# Mutating a minibinder along a strand edge of phosphoserine phosphatase

A phenylalanine on one of the target's β-strands sits where the two parts of this binding site meet: a strand edge available for backbone pairing, and a hydrophobic patch beside a helix. The target is a phosphoserine phosphatase from an unclassified Clostridium, possibly one domain of it, and the binder has 63 residues.

Target sequence: MKNLKLVCFDLDDTLIREIHSVMLPCILNGKEKEHSLIQEQEEKGLLDYISADYLRSELLLGLEECKIAQSFLEIAKPLKNIKSVVEALHEQNIKCIVITVGPKQVAKVVCDIWGFDYYYGSDYEVVEGVFTGKILNYIGAEQKIECLQDFCSQGDYNSN

Starting binder: GFEILHIAPDPDGDPDKLRIYRFDPKTGEWESDDPSKPKIKSSYNPNSENADDLLKLIEDFQK

Backbone model:
């Protein structure tokens, strides 16, 4: 029998659909049109996804961080039954974490709502509760491996 | 040892599909049938709106 101890879930197009983790705060900040323009340029190959993410982060300037938690469930399109799935995995002694390229602040809200054990996401800068439009620490697709190694190095997963 | 799964969209495949990857924490490498791609364990219904389908895939992986 396999000895599964950890399941890591991507956020965008895995736990939430249609409205991605960076698009949700853009909508809250009244920047949906600007987001759509960046997305169109990315789809046409005029922007790489990293450059597009830095442009999308600028659209968050002035947004209060607390608004994400307040409005997440009214805007997001999450799968049904996420919490009961996490609970079922926990009953099997399996930890569940969320990892995203998107804002860590959205991943945190997801953890708080559905009971995930930990999260990783790009560090969108917040000063005195307000987004500055900057990214301090970007987690691209390649950096997700490093996040998983970091989580596993916390002692619980190095014992084999 | 123990196993770790990563459930994520397939970056090289149909955007409506998910992949399940087995991760080796000692090497930092993903286990795959194709050395250039993450391992795909099962098909996933891209129209599913229910996380119970993800749980089913995870449980089937444990067999």
């Amino acid at each position: 029998m396999k000895n599964l101890k950890l399941v890591c879930f991507d956020l965008d197009d895995t736990l939430i659909r249609e409205i991605h983790s960076v698009m949700l705060p853009c909508i809250l900040n009244g920047k949906e049109k600007e987001h759509s323009l960046i997305q169109e340029q990315e789809e046409k190959g005029l922007l790489d996804y990293i450059s597009a993410d830095y442009l999308r982060s600028e659209l968050l300037l002035g947004l209060e961080e607390c608004k994400i938690a307040q409005s997440f469930l009214e805007i997001a399109k999450p799968l049904k039954n996420i919490k009961s799935v996490v609970e079922a995995l926990h009953e099997q002694n399996i930890k569940c974490i969320v990892i995203t390229v998107g804002p860590k602040q959205v991943a945190k809200v997801v953890c708080d709502i559905w009971g995930f054990d930990y999260y990783y996401g790009s560090d969108y800068e917040v000063v005195e509760g307000v987004f500055t439009g900057k990214i301090l620490n970007y987690i691209g697709a390649e950096q997700k491996i490093e996040c998983l190694q970091d989580f596993c190095s916390q002692g619980d997963y190095n014992s084999n | 040892g123990f196993e770790i799964l990563h459930i994520a969209p397939d970056p090289d495949g149909d955007p409506d599909k998910l992949r399940i990857y087995r991760f080796d924490p000692k090497t930092g490498e993903w286990e795959s049938d194709d050395p250039s791609k993450p391992k795909i364990k099962s098909s996933y219904n891209p129209n599913s709106e229910n996380a119970d389908d993800l749980l089913k895939l995870i449980e089937d992986f444990q067999k």

All structures and binding outcomes here are computed, and none has been measured.

Initially, the binder's first strand pairs with target L6, C8 and D10. Binder A51, L54, L55 and I58 form a helical face covering the phenylalanine, target F9, along with target V7, L79, I82, V85 and L89. Mutations always refer to the binder, and each variant is compared with the parent sequence, the best design up to that point.

## 1. R19I/N47K

Against the target, R19I/N47K makes for a better predicted binder. Neither position, one in the second strand and one in a loop, touches the target consistently before or after, and binder Y44 loses its hydrogen bond to target R17. The contacts do not explain the gain. Both mutations enter the parent sequence.

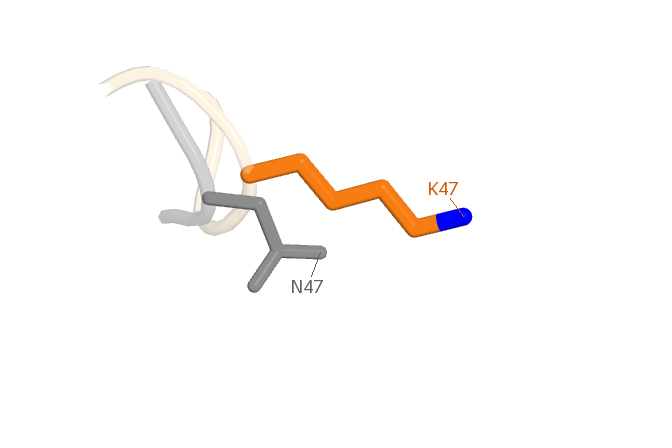
The N47K site, with the old side chain gray and the new one orange; target residues, blue in these close-ups, are too distant to appear. Here and below, any dashes link polar atoms that lie close in one sampled model; the text follows the consensus of the predictions, so the two can differ.

## 2. F2Y/I58W

The F2Y/I58W variant's predicted grip is far looser than before. In the parent sequence, binder F2 rests against target K5, C152 and Y157, while I58 fits among target V7, F9 and L89. The variant cannot be placed reliably. Tryptophan may overfill the helix contact, although the added hydroxyl at position 2 could also contribute.

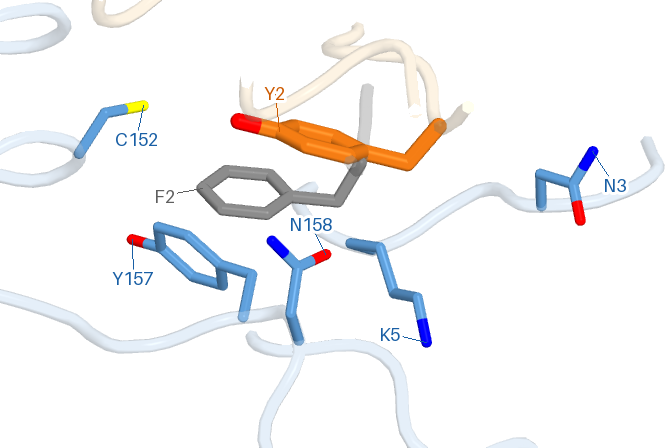
F2Y with target N3, K5, C152, Y157 and N158.

## 3. I7Q/A51K

I7Q/A51K is flagged for a large possible loss of affinity. Binder I7 normally lies against target V7 and F9, and A51 nestles among target L79, I82 and V85. With no dependable model of the new complex, one can only infer that long polar side chains suit one or both hydrophobic sites poorly.

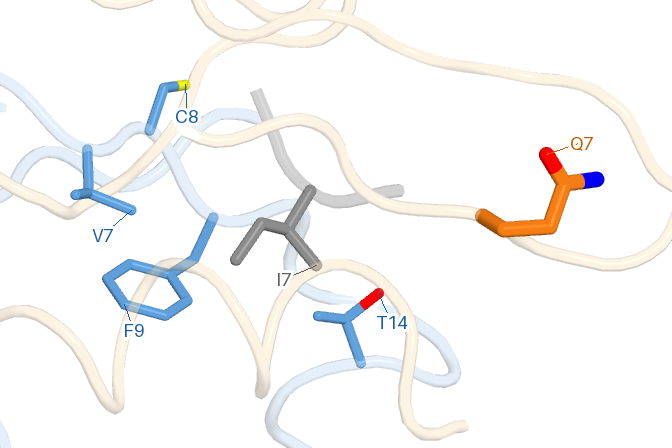
I7Q, laid onto the earlier pose, with target V7, C8, F9 and T14.

## 4. F2R/A51N

Judged against the parent sequence, F2R/A51N confers diminished predicted binding. Binder R2 gives up the phenylalanine's packing and only grazes target N3. Binder N51 merely brushes target L79, losing the backbone bond to K80, and neighbouring binder E49 and N50 lose their bonds to target K80 and N81. Asparagine may be too large to let this end of the helix settle, though its effect is not separable from the arginine's.

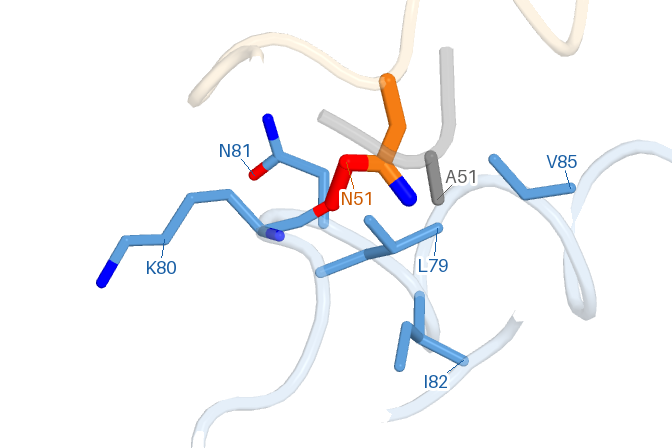
A51N with target L79, K80, N81, I82 and V85.

## 5. A8M/A51M

Computed binding by A8M/A51M trails far behind that of the parent sequence. Binder A8 had touched target D10, and A51 had occupied the L79, I82 and V85 pocket; the variant has no convincing binding mode. Methionine is hydrophobic, so size is the likelier problem at either position.

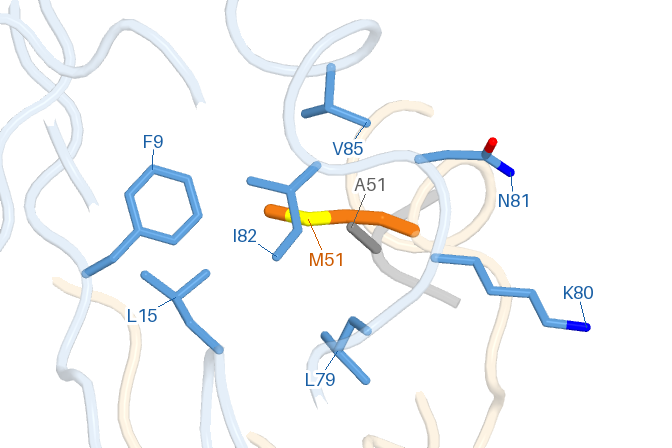
A51M with target F9, L15, L79, K80, N81, I82 and V85.

## 6. F2W/L5M

For F2W/L5M, the predicted verdict is a loss. Binder M5 preserves the leucine's contact with target L4 and its backbone pairing with L6 and C8. Binder W2, however, leaves target K5, C152 and Y157 for glancing contacts with N3 and L4, and binder G1 and E3 lose their bonds to target N3. This suggests that the larger ring frays the N-terminus.

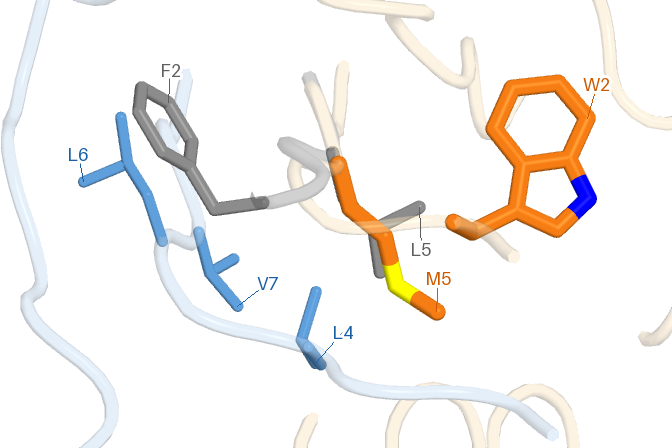
F2W/L5M, with the old binder laid onto the new pose, beside target L4, L6 and V7.

## 7. L18V/I58V

L18V/I58V makes for a worse binder in the model. Binder position 18, in the second strand, is marginal with either residue, skimming target D13. Binder V58 keeps target V7 but no longer reaches F9 or L89. The shorter side chain probably leaves this hydrophobic patch underfilled.

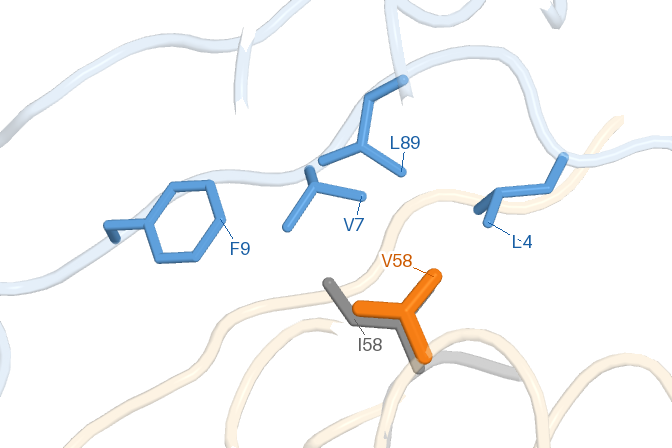
I58V with target L4, V7, F9 and L89.

## 8. E3V/E49R

The E3V/E49R variant's grip is expected to be looser. Binder V3 retains the backbone bonds to target N3 and K5. Binder R49 keeps its backbone bond to target K80 and gains a salt bridge to E18, but also presses against the positively charged R17. Repulsion may offset the new bridge, though the valine's share is unknown.

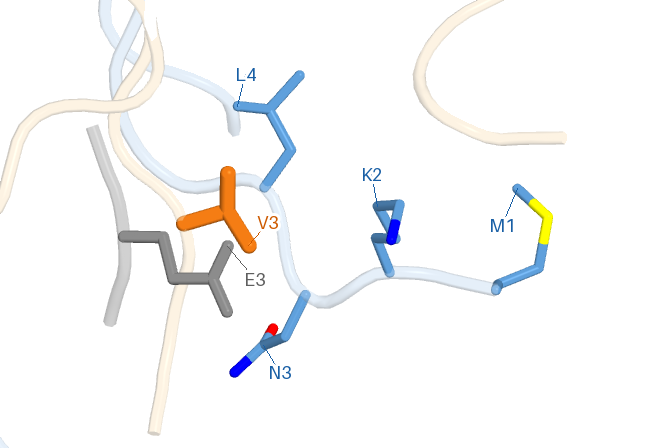
E3V with target M1, K2, N3 and L4.

## 9. I4R/Q62M

I4R/Q62M raises a flag for possible affinity loss. Binder I4 contacts target L6, C152 and Y157; arginine keeps the first two, loses Y157, and binder G1 releases target N3. Binder M62 touches target L4 much as glutamine did. A charged residue in a largely nonpolar strand site is the more plausible cause.

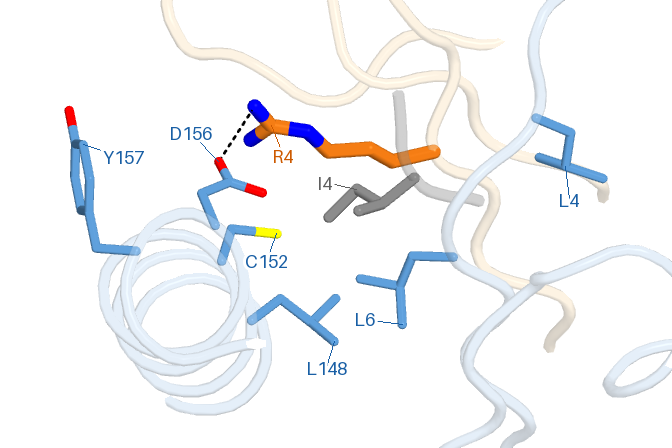
I4R with target L4, L6, L148, C152, D156 and Y157.

## 10. E49W/A51V

Relative to the parent sequence, E49W/A51V diminishes modelled binding. Both positions lose their backbone bonds to target K80. Binder W49 makes no lasting contact, and V51 keeps only target V85. Binder N50 also lets go of target N81, and L54 of F9 and L79. Even valine may be bulky enough to lift the helix, although the tryptophan could share responsibility.

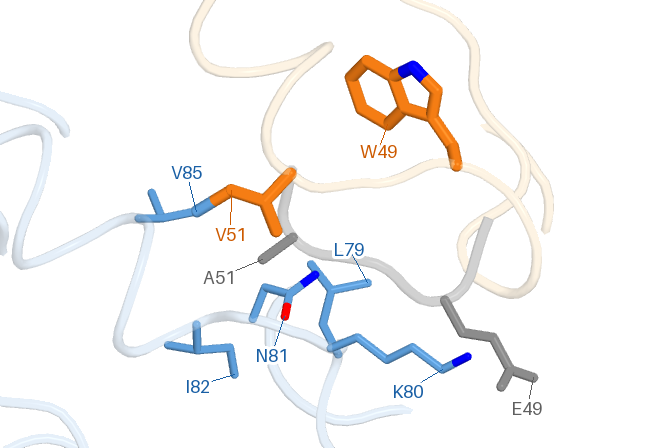
E49W/A51V with target L79, K80, N81, I82 and V85.

## 11. H6L/A8G

Predicted binding by H6L/A8G far surpasses that of the parent sequence. Binder H6 had touched target C8 and hydrogen-bonded to D10, which A8 also contacted. The pose now shifts: binder L6 lies against target L4 and V7, and G8 passes lightly by target N3 and K5.

The binder's N-terminus moves to the opposite end of the target strand. Binder F2 exchanges target K5 and Y157 for T14, G1 bonds to target D13, and E3 pairs with the backbone of target D10. The binder strand thus appears to reverse from parallel to antiparallel. Replacing a polar anchor with leucine may favor this arrangement, and glycine may give it room, but neither is tested alone. Both mutations join the parent sequence.

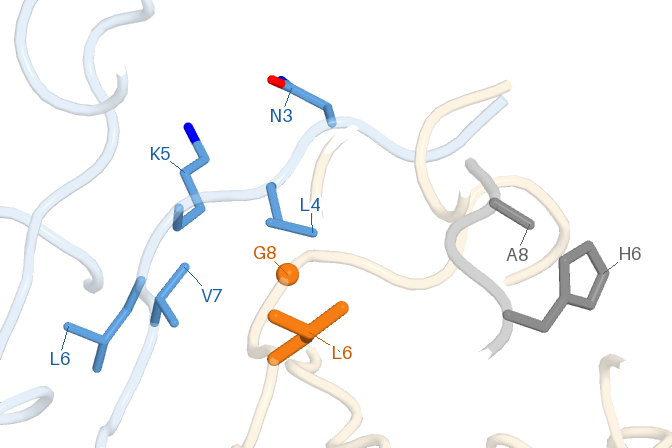
H6L/A8G, with the old binder laid onto the new pose, beside target N3, L4, K5, L6 and V7.

## 12. F2Q/E49Y

The computed verdict on F2Q/E49Y is a large loss. Binder Y49 keeps the backbone bond to target K80 and adds contacts with R17 and E18. Binder Q2 abandons target T14 for K5 and Y157, while G1 loses its bond to target D13 and E3 its packing on D10. The strand seems to revert toward its earlier placement, suggesting that phenylalanine helps hold the newer one.

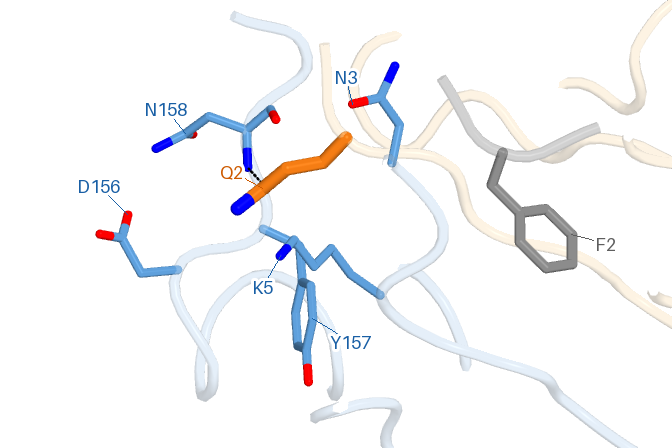
F2Q, with the old binder laid onto the new pose, beside target N3, K5, D156, Y157 and N158.

## 13. F2Y/L18I

F2Y/L18I makes for a much worse predicted binder. Binder Y2 keeps target T14, adds D13 and R17, and hydrogen-bonds to R17. Yet binder G1 loses its bond to target D13, I4 leaves target T14, and I18 scarcely reaches target C152, which leucine had packed against. The new hydrogen bond may come at the expense of the surrounding fit.

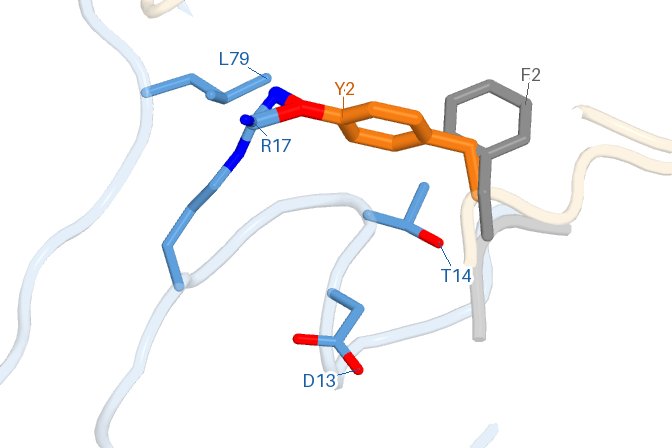
F2Y with target D13, T14, R17 and L79.

## 14. P46E/N50Y

The modelled grip of P46E/N50Y is far looser. Binder P46 had made a backbone bond to target R17; glutamate forms no stable contact, and the bond from binder S48 to R17 disappears too. Binder Y50 trades a hydrogen bond with target N81 for packing against K80, and binder E59 loses target Q92. Proline's rigidity and asparagine's short polar reach may both help position this loop.

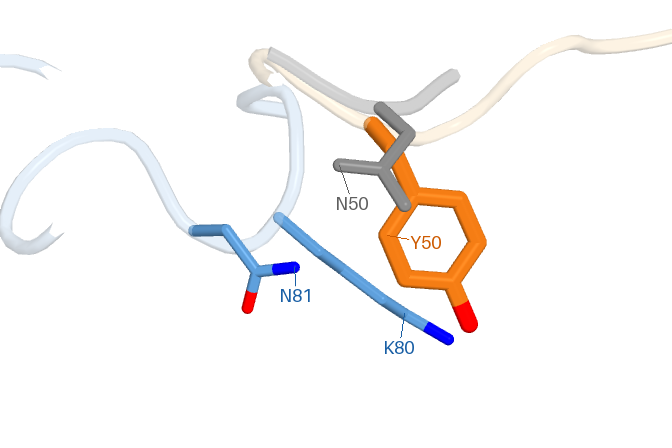
N50Y with target K80 and N81.

## 15. I7K/Q62M

I7K/Q62M is flagged as a possible loss of affinity. Binder K7 retains backbone pairing with target K5 and L6 and contact with L6 and L148, adding C152, but brings charge into nonpolar surroundings. Binder M62 keeps target L4 and gains I94 while forfeiting the hydrogen bond to Q92, as does binder E59. Either cost could outweigh the extra packing.

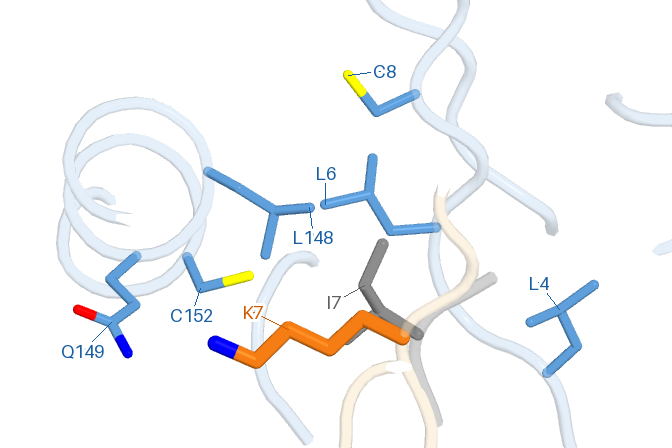
I7K with target L4, L6, C8, L148, Q149 and C152.

## 16. G1R/E49F

Compared with the parent sequence, G1R/E49F confers greatly diminished predicted binding. Binder R1 keeps the backbone bond to target D13, though binder I4 loses target T14. Binder F49 exchanges its backbone bond to target K80 for contact with L79, and binder P46 and S48 both release target R17. The ring plausibly draws the loop out of position, although the arginine's contribution is unresolved.

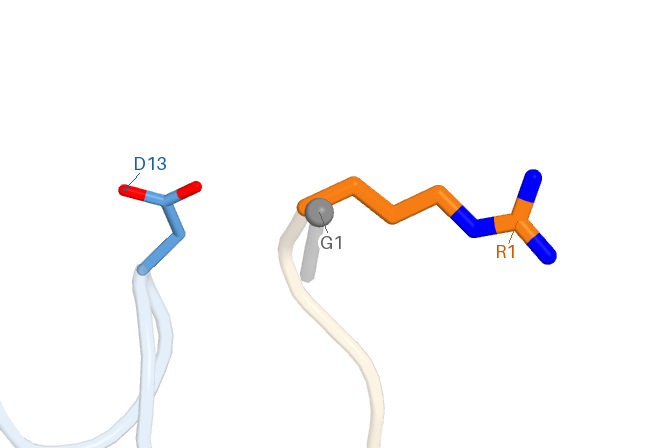
G1R with target D13.

## What the target wants from a binder

The best design is variant 11, which carries H6L/A8G/R19I/N47K and is predicted to bind far better than the start, with a confidently modelled interface.

Final binder: GFEILLIGPDPDGDPDKLIIYRFDPKTGEWESDDPSKPKIKSSYNPKSENADDLLKLIEDFQK

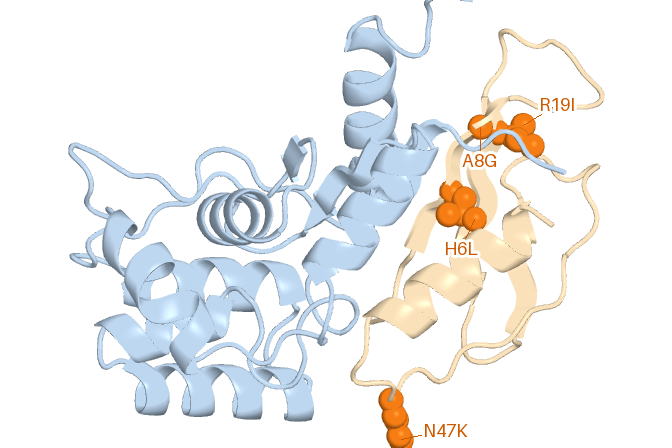
The final complex, with the target pale blue, the binder pale orange and the side chains that differ from the start as orange spheres.

The predictions favor an antiparallel binder strand whose positions 3, 5 and 7 pair with the backbone of target D10, C8, L6 and K5. Its side chains are mostly hydrophobic: F2 against target T14, I4 against F9 and T14, L6 against L4 and V7, and I7 against L6 and L148. Glycine at position 8 accompanies this arrangement.

On the binder helix, the models favor a small alanine at 51 against target L79, I82 and V85, leucines at 54 and 55, and an isoleucine at 58 that spans target V7, F9 and L89. Polar bonds border this face: binder P46 and S48 to target R17, E49 to the K80 backbone, N50 and D52 to N81, and E59 and Q62 to Q92.

Because mutations come in pairs, individual preferences remain inferences. The predictions nonetheless argue against enlarging binder position 51, resizing 58, replacing F2, placing polar or charged residues at 4 or 7, and putting arginine or aromatic rings at 49. New side-chain contacts appear to be poor compensation when backbone hydrogen bonds are lost.